Q: The target is a bacterial host attachment protein, with this sequence: MSRNVGLWIDHKKANIVFVMDKKVEQKLIKSNVEKQLGRFDGIRSTSPYESHLVPADDRQERDFQGHLDIYYDEVISCIHDAESILIFGPGEAKDQLRKRLEKDKLGGLVVNIETVDKMTDRQIAAKVQQYFKKI

The starting nanobody, numbered sequentially along its chain, is: EVKLVESGGGLVQPGGSLRLSCAASGSISTLLLMGWYRQTPGKQRDLVADILPDGDTDYGDSVKGRFTISRDNTKNTVYLQMNSLKPEDTAVYYCYGTTFTGKSYWGQGTQVTVSS

Folding the sequences together gives this model.
Amino acid sequence: MSRNVGLWIDHKKANIVFVMDKKVEQKLIKSNVEKQLGRFDGIRSTSPYESHLVPADDRQERDFQGHLDIYYDEVISCIHDAESILIFGPGEAKDQLRKRLEKDKLGGLVVNIETVDKMTDRQIAAKVQQYFKKI
Amino acid sequence: EVKLVESGGGLVQPGGSLRLSCAASGSISTLLLMGWYRQTPGKQRDLVADILPDGDTDYGDSVKGRFTISRDNTKNTVYLQMNSLKPEDTAVYYCYGTTFTGKSYWGQGTQVTVSS
């Protein structure tokens, strides 16, 4: 069965809408990125004599990117079999997801990528339904 | 830019009916959702009803079964038929629209007062 997919995505969550022959399903994937980084607080030594250690900012950046990679892999696992993918969102996450899809040779599935504001679950579902229904 | 203009508010007795209208103009092809919110002084705006271009609707719990939203796509107008009105329905009713990019537009509001 072919299905079309659209999703609203930022660094905190992905709201995925599946459209199949008059059926619509919706799935939410939450990122743990900010919670996990917050658990470690980010407090670091301010001693000038320890400058050879990896700075906390560099460690946080690597941890942040690693958690984003896991998050994007979870999203891709839900959408990789789609016939067409519409991606939209307010920030960088939509472009980062597109790049990951291109790396996996799935870039041709992306029919459009759009910058949008914050949207409710109903608005997201309606947008995806109307996008794939218009023809 | 989208412009929303409401009409049809007024004073009505409990158990009565009113019909609100909201005409949209401007960049109307960008509209996704249209509908109505209401607000009493000191409170947040509450969803009353909304409608998609294909006729799919949603209603606030307190008005379900009493209010009916409809949409005339040829006139770019939405209607709210309000039946069995109660004093707690007294509020300013705002026409509301969102675009495919999530941008929101609001009308100026129309007063509905339900009192004997």

A: Every structure and every change in binding described here is a prediction, not a measurement.

Q: With the starting nanobody as the reference, meaning the best design so far, what does Asp54Leu in CDR2 do?

A: The calculation disfavors it. The binder's Asp54 forms a salt bridge with Lys133 on a target helix, which uncharged leucine cannot do. The mutant has no reliable pose, however, so the lost bridge cannot be confirmed as the cause.

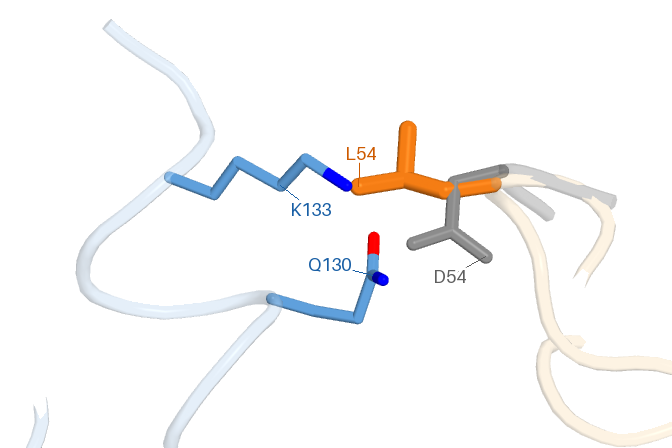
Asp54Leu is overlaid on the reference pose near target Gln130 and Lys133, with the old side chain gray, the new one orange and target residues blue. The close-ups each come from a single predicted structure, whose polar contacts are dashed; the discussion ignores those that don't recur across predictions.

Q: What about Gly102Asn in CDR3?

A: This is also disfavored. Gly102 only grazes the target loop of Asp117, Lys118 and Met119. Asparagine adds a polar side chain where there may be little room, though its placement is uncertain.

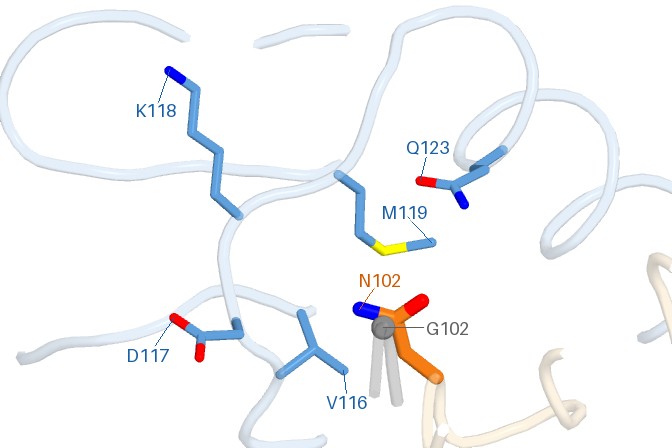
Gly102Asn is shown with target Val116, Asp117, Lys118, Met119 and Gln123.

Q: And Gly102His?

A: The calculation favors the reference over it. A bulky ring could crowd the target loop that glycine brushes, but there is no dependable structure to show this.

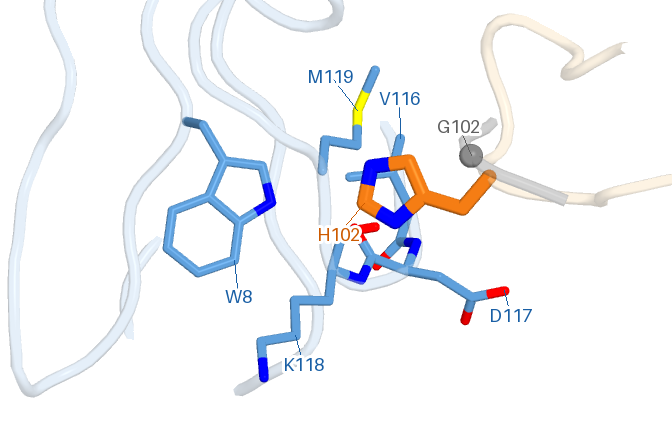
Gly102His is laid onto the reference pose beside target Trp8 and Val116 through Met119.

Q: How does Leu32Tyr/Asp58Glu fare, with replacements in CDR1 and CDR2?

A: The pair is disfavored. Leu32 rests against target Ala126, Lys127 and Gln130, while Asp58 lies against target Arg122. Both replacements enlarge a side chain already in contact, which may spoil the fit. The new contacts are unclear, and this mutant cannot separate the two effects.

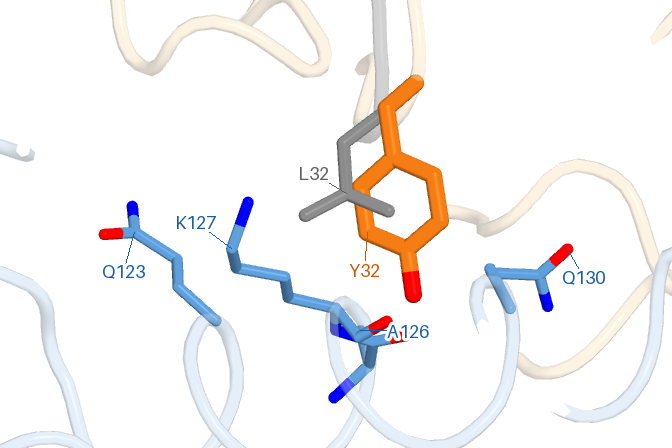
Leu32Tyr is superimposed on the reference pose with target Gln123, Ala126, Lys127 and Gln130.

Q: What happens with Asp54Asn?

A: It comes out disfavored. Asparagine keeps roughly the shape of aspartate but lacks the charge that pairs with target Lys133. Whether it forms a hydrogen bond instead is unknown, because the mutant cannot be placed with confidence.

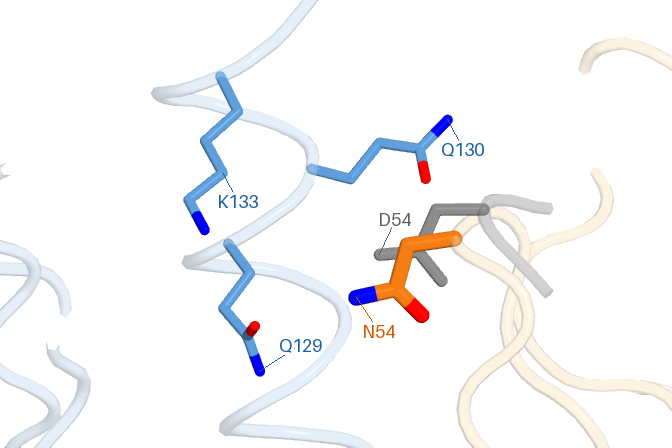
Asp54Asn appears with target Gln129, Gln130 and Lys133.

Q: How does Gly102Gln compare with the reference?

A: The calculation disfavors it, again without a trustworthy pose. Asparagine, histidine and glutamine all fall behind glycine, which suggests that this spot beside target Asp117 to Met119 needs either glycine's small size or its backbone freedom.

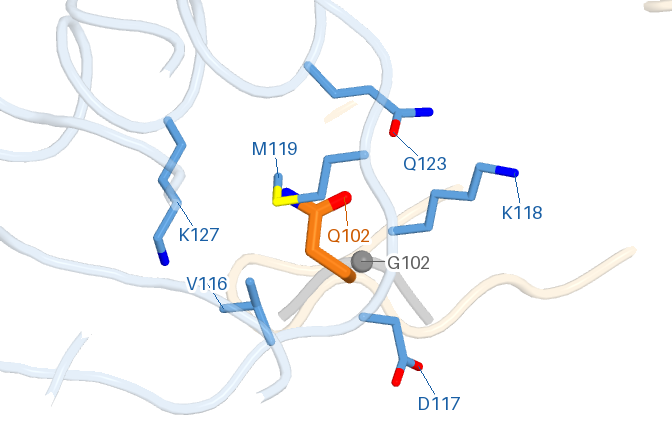
Gly102Gln is overlaid on the reference pose near target Val116 through Met119, Gln123 and Lys127.

Q: What does Asp50Asn in CDR2 do?

A: That mutant is disfavored. Asp50 makes a salt bridge with Arg122 on the target helix, and a neutral amide gives up that attraction. Since the size hardly changes, charge is the likely explanation, although the new geometry is unresolved.

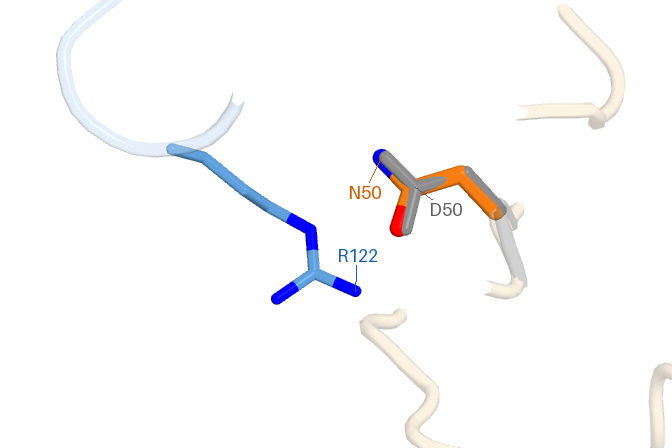
Asp50Asn is laid onto the reference pose beside target Arg122.

Q: And Thr57Tyr, in the same loop?

A: The calculation is about indifferent, so the reference stays. Thr57 has only marginal contact with target Arg122 and may have little to lose. The tyrosine's position is uncertain, and its ring brings no evident benefit.

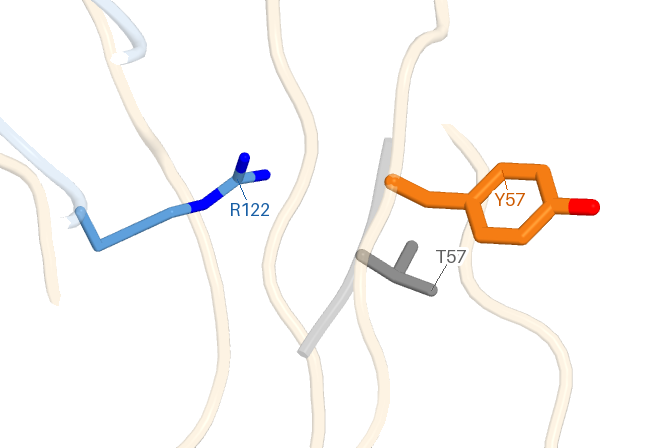
Thr57Tyr is shown with target Arg122.

Q: What is the result for Asp54Ala?

A: It is roughly neutral and is not kept. The salt bridge to target Lys133 disappears, and alanine just brushes target Gln130. The bridge therefore seems dispensable, so lost charge alone cannot explain why leucine and asparagine are disfavored here.

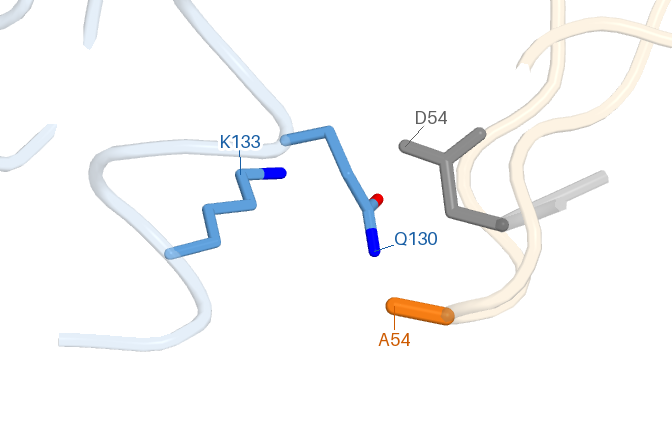
Asp54Ala appears beside target Gln130 and Lys133.

Q: How about Asp56Tyr/Thr98Leu, in CDR2 and CDR3?

A: Together they are disfavored. Asp56 forms another salt bridge with target Arg122, and Thr98 sits against target Gln123. Tyrosine removes a negative charge, while leucine adds nonpolar bulk. Either could be responsible, and no reliable pose helps to decide.

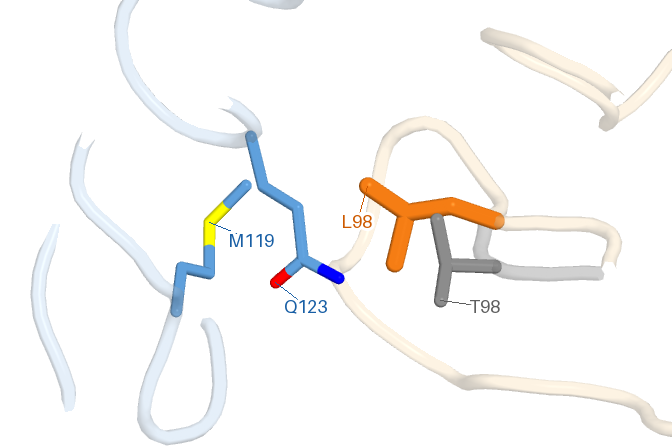
Thr98Leu is shown with target Met119 and Gln123.

Q: What does Thr98Val do?

A: The calculation strongly favors it, and it becomes the reference. Valine lies against target Gln123 as threonine does, and the binder's Leu32 now reaches that glutamine too. The replacement swaps a hydroxyl for a methyl while keeping the branched shape. It may avoid the cost of burying a polar group without needing the extra room that leucine would.

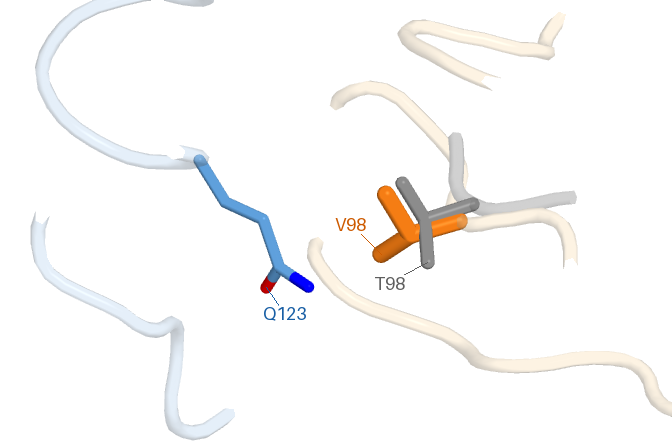
Thr98Val appears beside target Gln123.

Q: With Val98 carried forward, what about Lys103Asn in CDR3?

A: It is heavily disfavored. Lysine and asparagine both make only faint contact with target Asp117, so the contacts do not explain so large a change. Losing a longer-range attraction to that aspartate is one possibility.

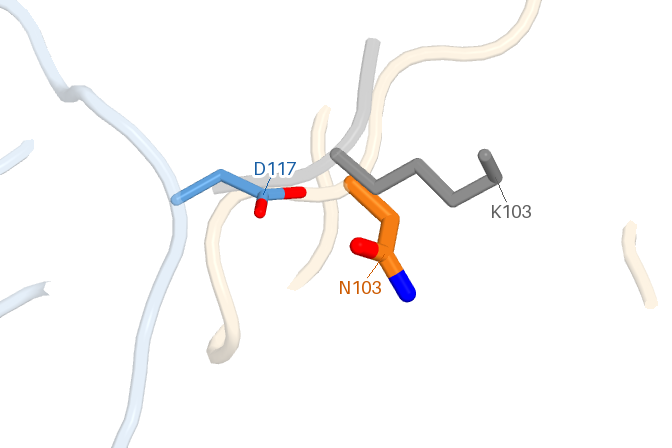
Lys103Asn is shown near target Asp117.

Q: How does Leu32Tyr fare as a single replacement?

A: The calculation disfavors it by a wide margin. In the reference, Leu32 nestles among target Gln123, Ala126, Lys127 and Gln130. Tyrosine's long, rigid ring plausibly does not fit this stretch of helix, although the mutant's pose is too uncertain to demonstrate a clash.

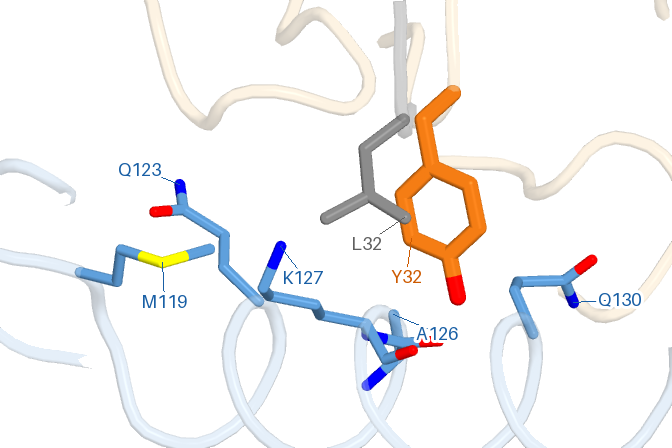
Leu32Tyr is overlaid on the reference pose with target Met119, Gln123, Ala126, Lys127 and Gln130.

Q: What happens with Leu52Lys in CDR2?

A: This one is strongly disfavored. Leu52 makes a nonpolar contact with target Ala126. Lysine still touches that alanine and adds a hydrogen bond to target Gln129, but it also lies against target Arg122, bringing positive charges together. The binder's Asp50 and Asp56 gain contacts with that arginine, yet the repulsion probably outweighs these additions.

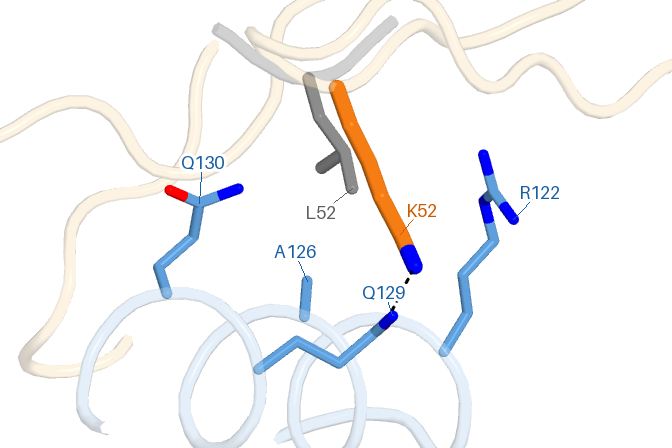
Leu52Lys is shown among target Arg122, Ala126, Gln129 and Gln130.

Q: And Phe100Val in CDR3?

A: The reference is favored over it. The backbone hydrogen bond to target Lys127 survives, but valine loses the ring's contact with target Gln130, presumably because it is too short. Elsewhere, the binder's Asp54 loses its bridge to target Lys133, while Asp56 gains a backbone hydrogen bond with target Arg122.

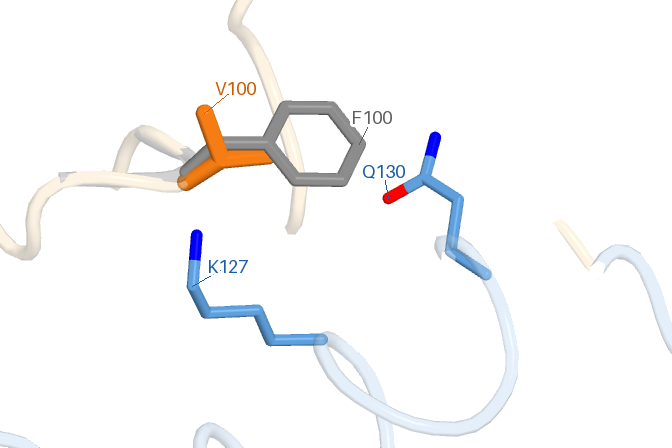
Phe100Val appears with target Lys127 and Gln130.

Q: What does the calculation make of Asp54Leu/Lys103His?

A: It favors the pair, and both replacements enter the reference. Leu54 trades the salt bridge for packing against target Gln129 and Lys133, whose side chains have nonpolar stems. His103, like lysine, only skims target Asp117. The binder's Thr101 gains contact with target Val116, while Val98 loses contact with target Gln123. Asp54Leu alone is disfavored in the starting nanobody, so the gain could come from histidine, from the combination, or from leucine behaving differently once Val98 is present.

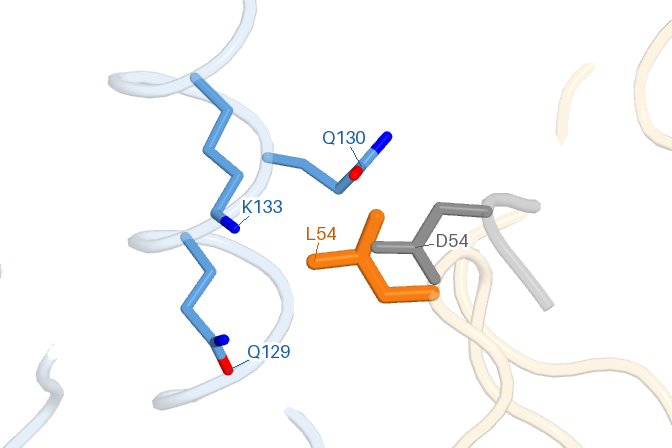
Asp54Leu is shown with target Gln129, Gln130 and Lys133.

Q: From that reference, what does Leu54His do?

A: It is sharply disfavored. Histidine forms a hydrogen bond with target Gln130 but gives up leucine's packing against Gln129 and Lys133. Although the binder's Val98 regains target Gln123, Asp56 loses its bridge to target Arg122 and Thr101 loses target Val116. These scattered changes suggest that the whole binder shifts, at a cost the new hydrogen bond does not repay.

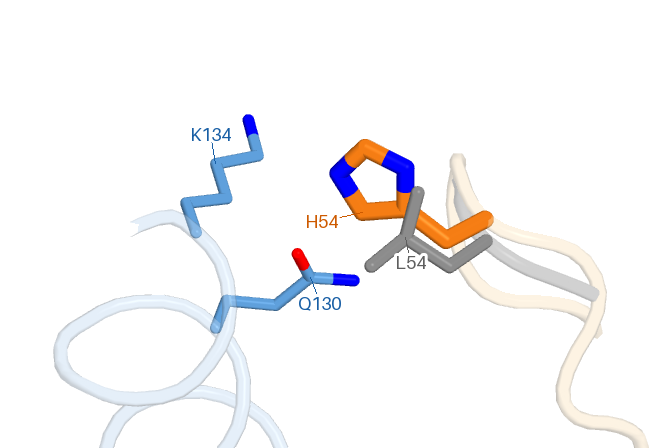
Leu54His is shown near target Gln130 and Lys134, with the reference binder laid onto the mutant's pose.

Q: How about Pro53Ile in CDR2?

A: The calculation favors it, making it the new reference. Isoleucine rests on target Gln130 just as proline does, and the binder's neighboring Leu52 gains contact with target Gln123. A larger nonpolar side chain, or release from proline's backbone constraint, may let the loop settle more closely on the helix.

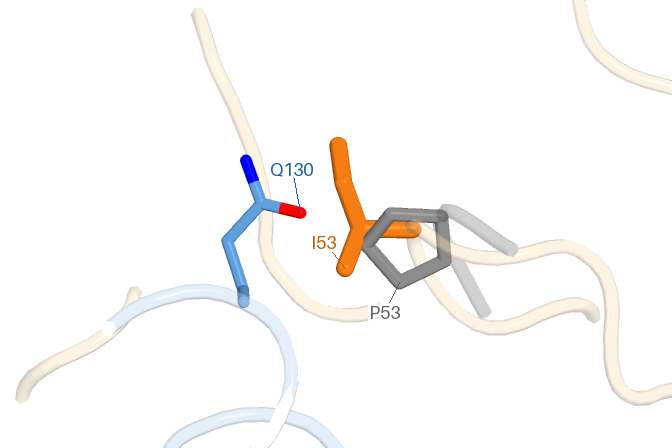
Pro53Ile appears beside target Gln130.

Q: Which design is best overall?

A: It is Pro53Ile/Asp54Leu/Thr98Val/Lys103His, which the calculation strongly favors over the start. Its sequence is: EVKLVESGGGLVQPGGSLRLSCAASGSISTLLLMGWYRQTPGKQRDLVADILILGDTDYGDSVKGRFTISRDNTKNTVYLQMNSLKPEDTAVYYCYGVTFTGHSYWGQGTQVTVSS

Its interface is predicted with confidence. CDR1 and CDR2 cover the target helix from Arg122 to Lys133, while CDR3 touches both that helix and the preceding loop, where the binder's His103 now forms a hydrogen bond with target Asp117.

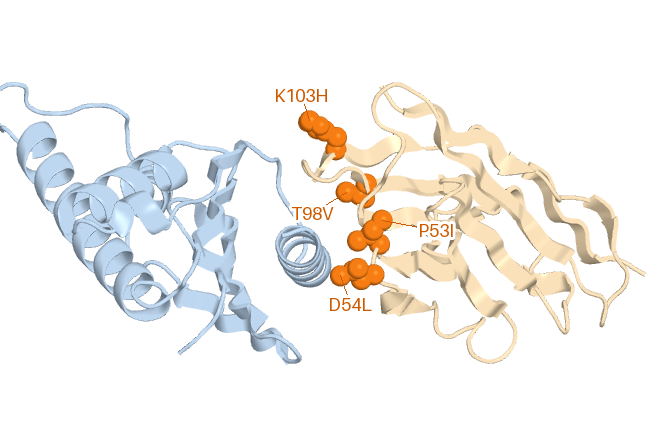
The whole final complex has the target in pale blue, the binder in pale orange and the side chains that differ from the start as orange spheres.

Q: What does this target want from a binder?

A: The predictions favor negative charge beside target Arg122, supplied by the binder's Asp50 and Asp56, and well-fitted nonpolar side chains along the helix. Binder Leu32 and Leu52 cover the area around target Gln123 and Ala126, while Ile53, Leu54 and Phe100 gather around target Gln130. Valine at binder position 98 gives the largest gain, even though its direct contact does not persist. Leu54 and His103 are favored as a pair, with Val98 present.

Backbone hydrogen bonds also hold CDR3 in the model, joining Phe100 to target Lys127 and Thr101 to target Asp117, and glycine is preferred at nearby position 102.

On the binder, the predictions argue against tyrosine at 32, neutralizing Asp50, a positive charge at 52, histidine or asparagine at 54, shrinking Phe100 to valine, bulky polar side chains at 102 and asparagine at 103. An added hydrogen bond is not favored when it comes with charge repulsion or lost packing.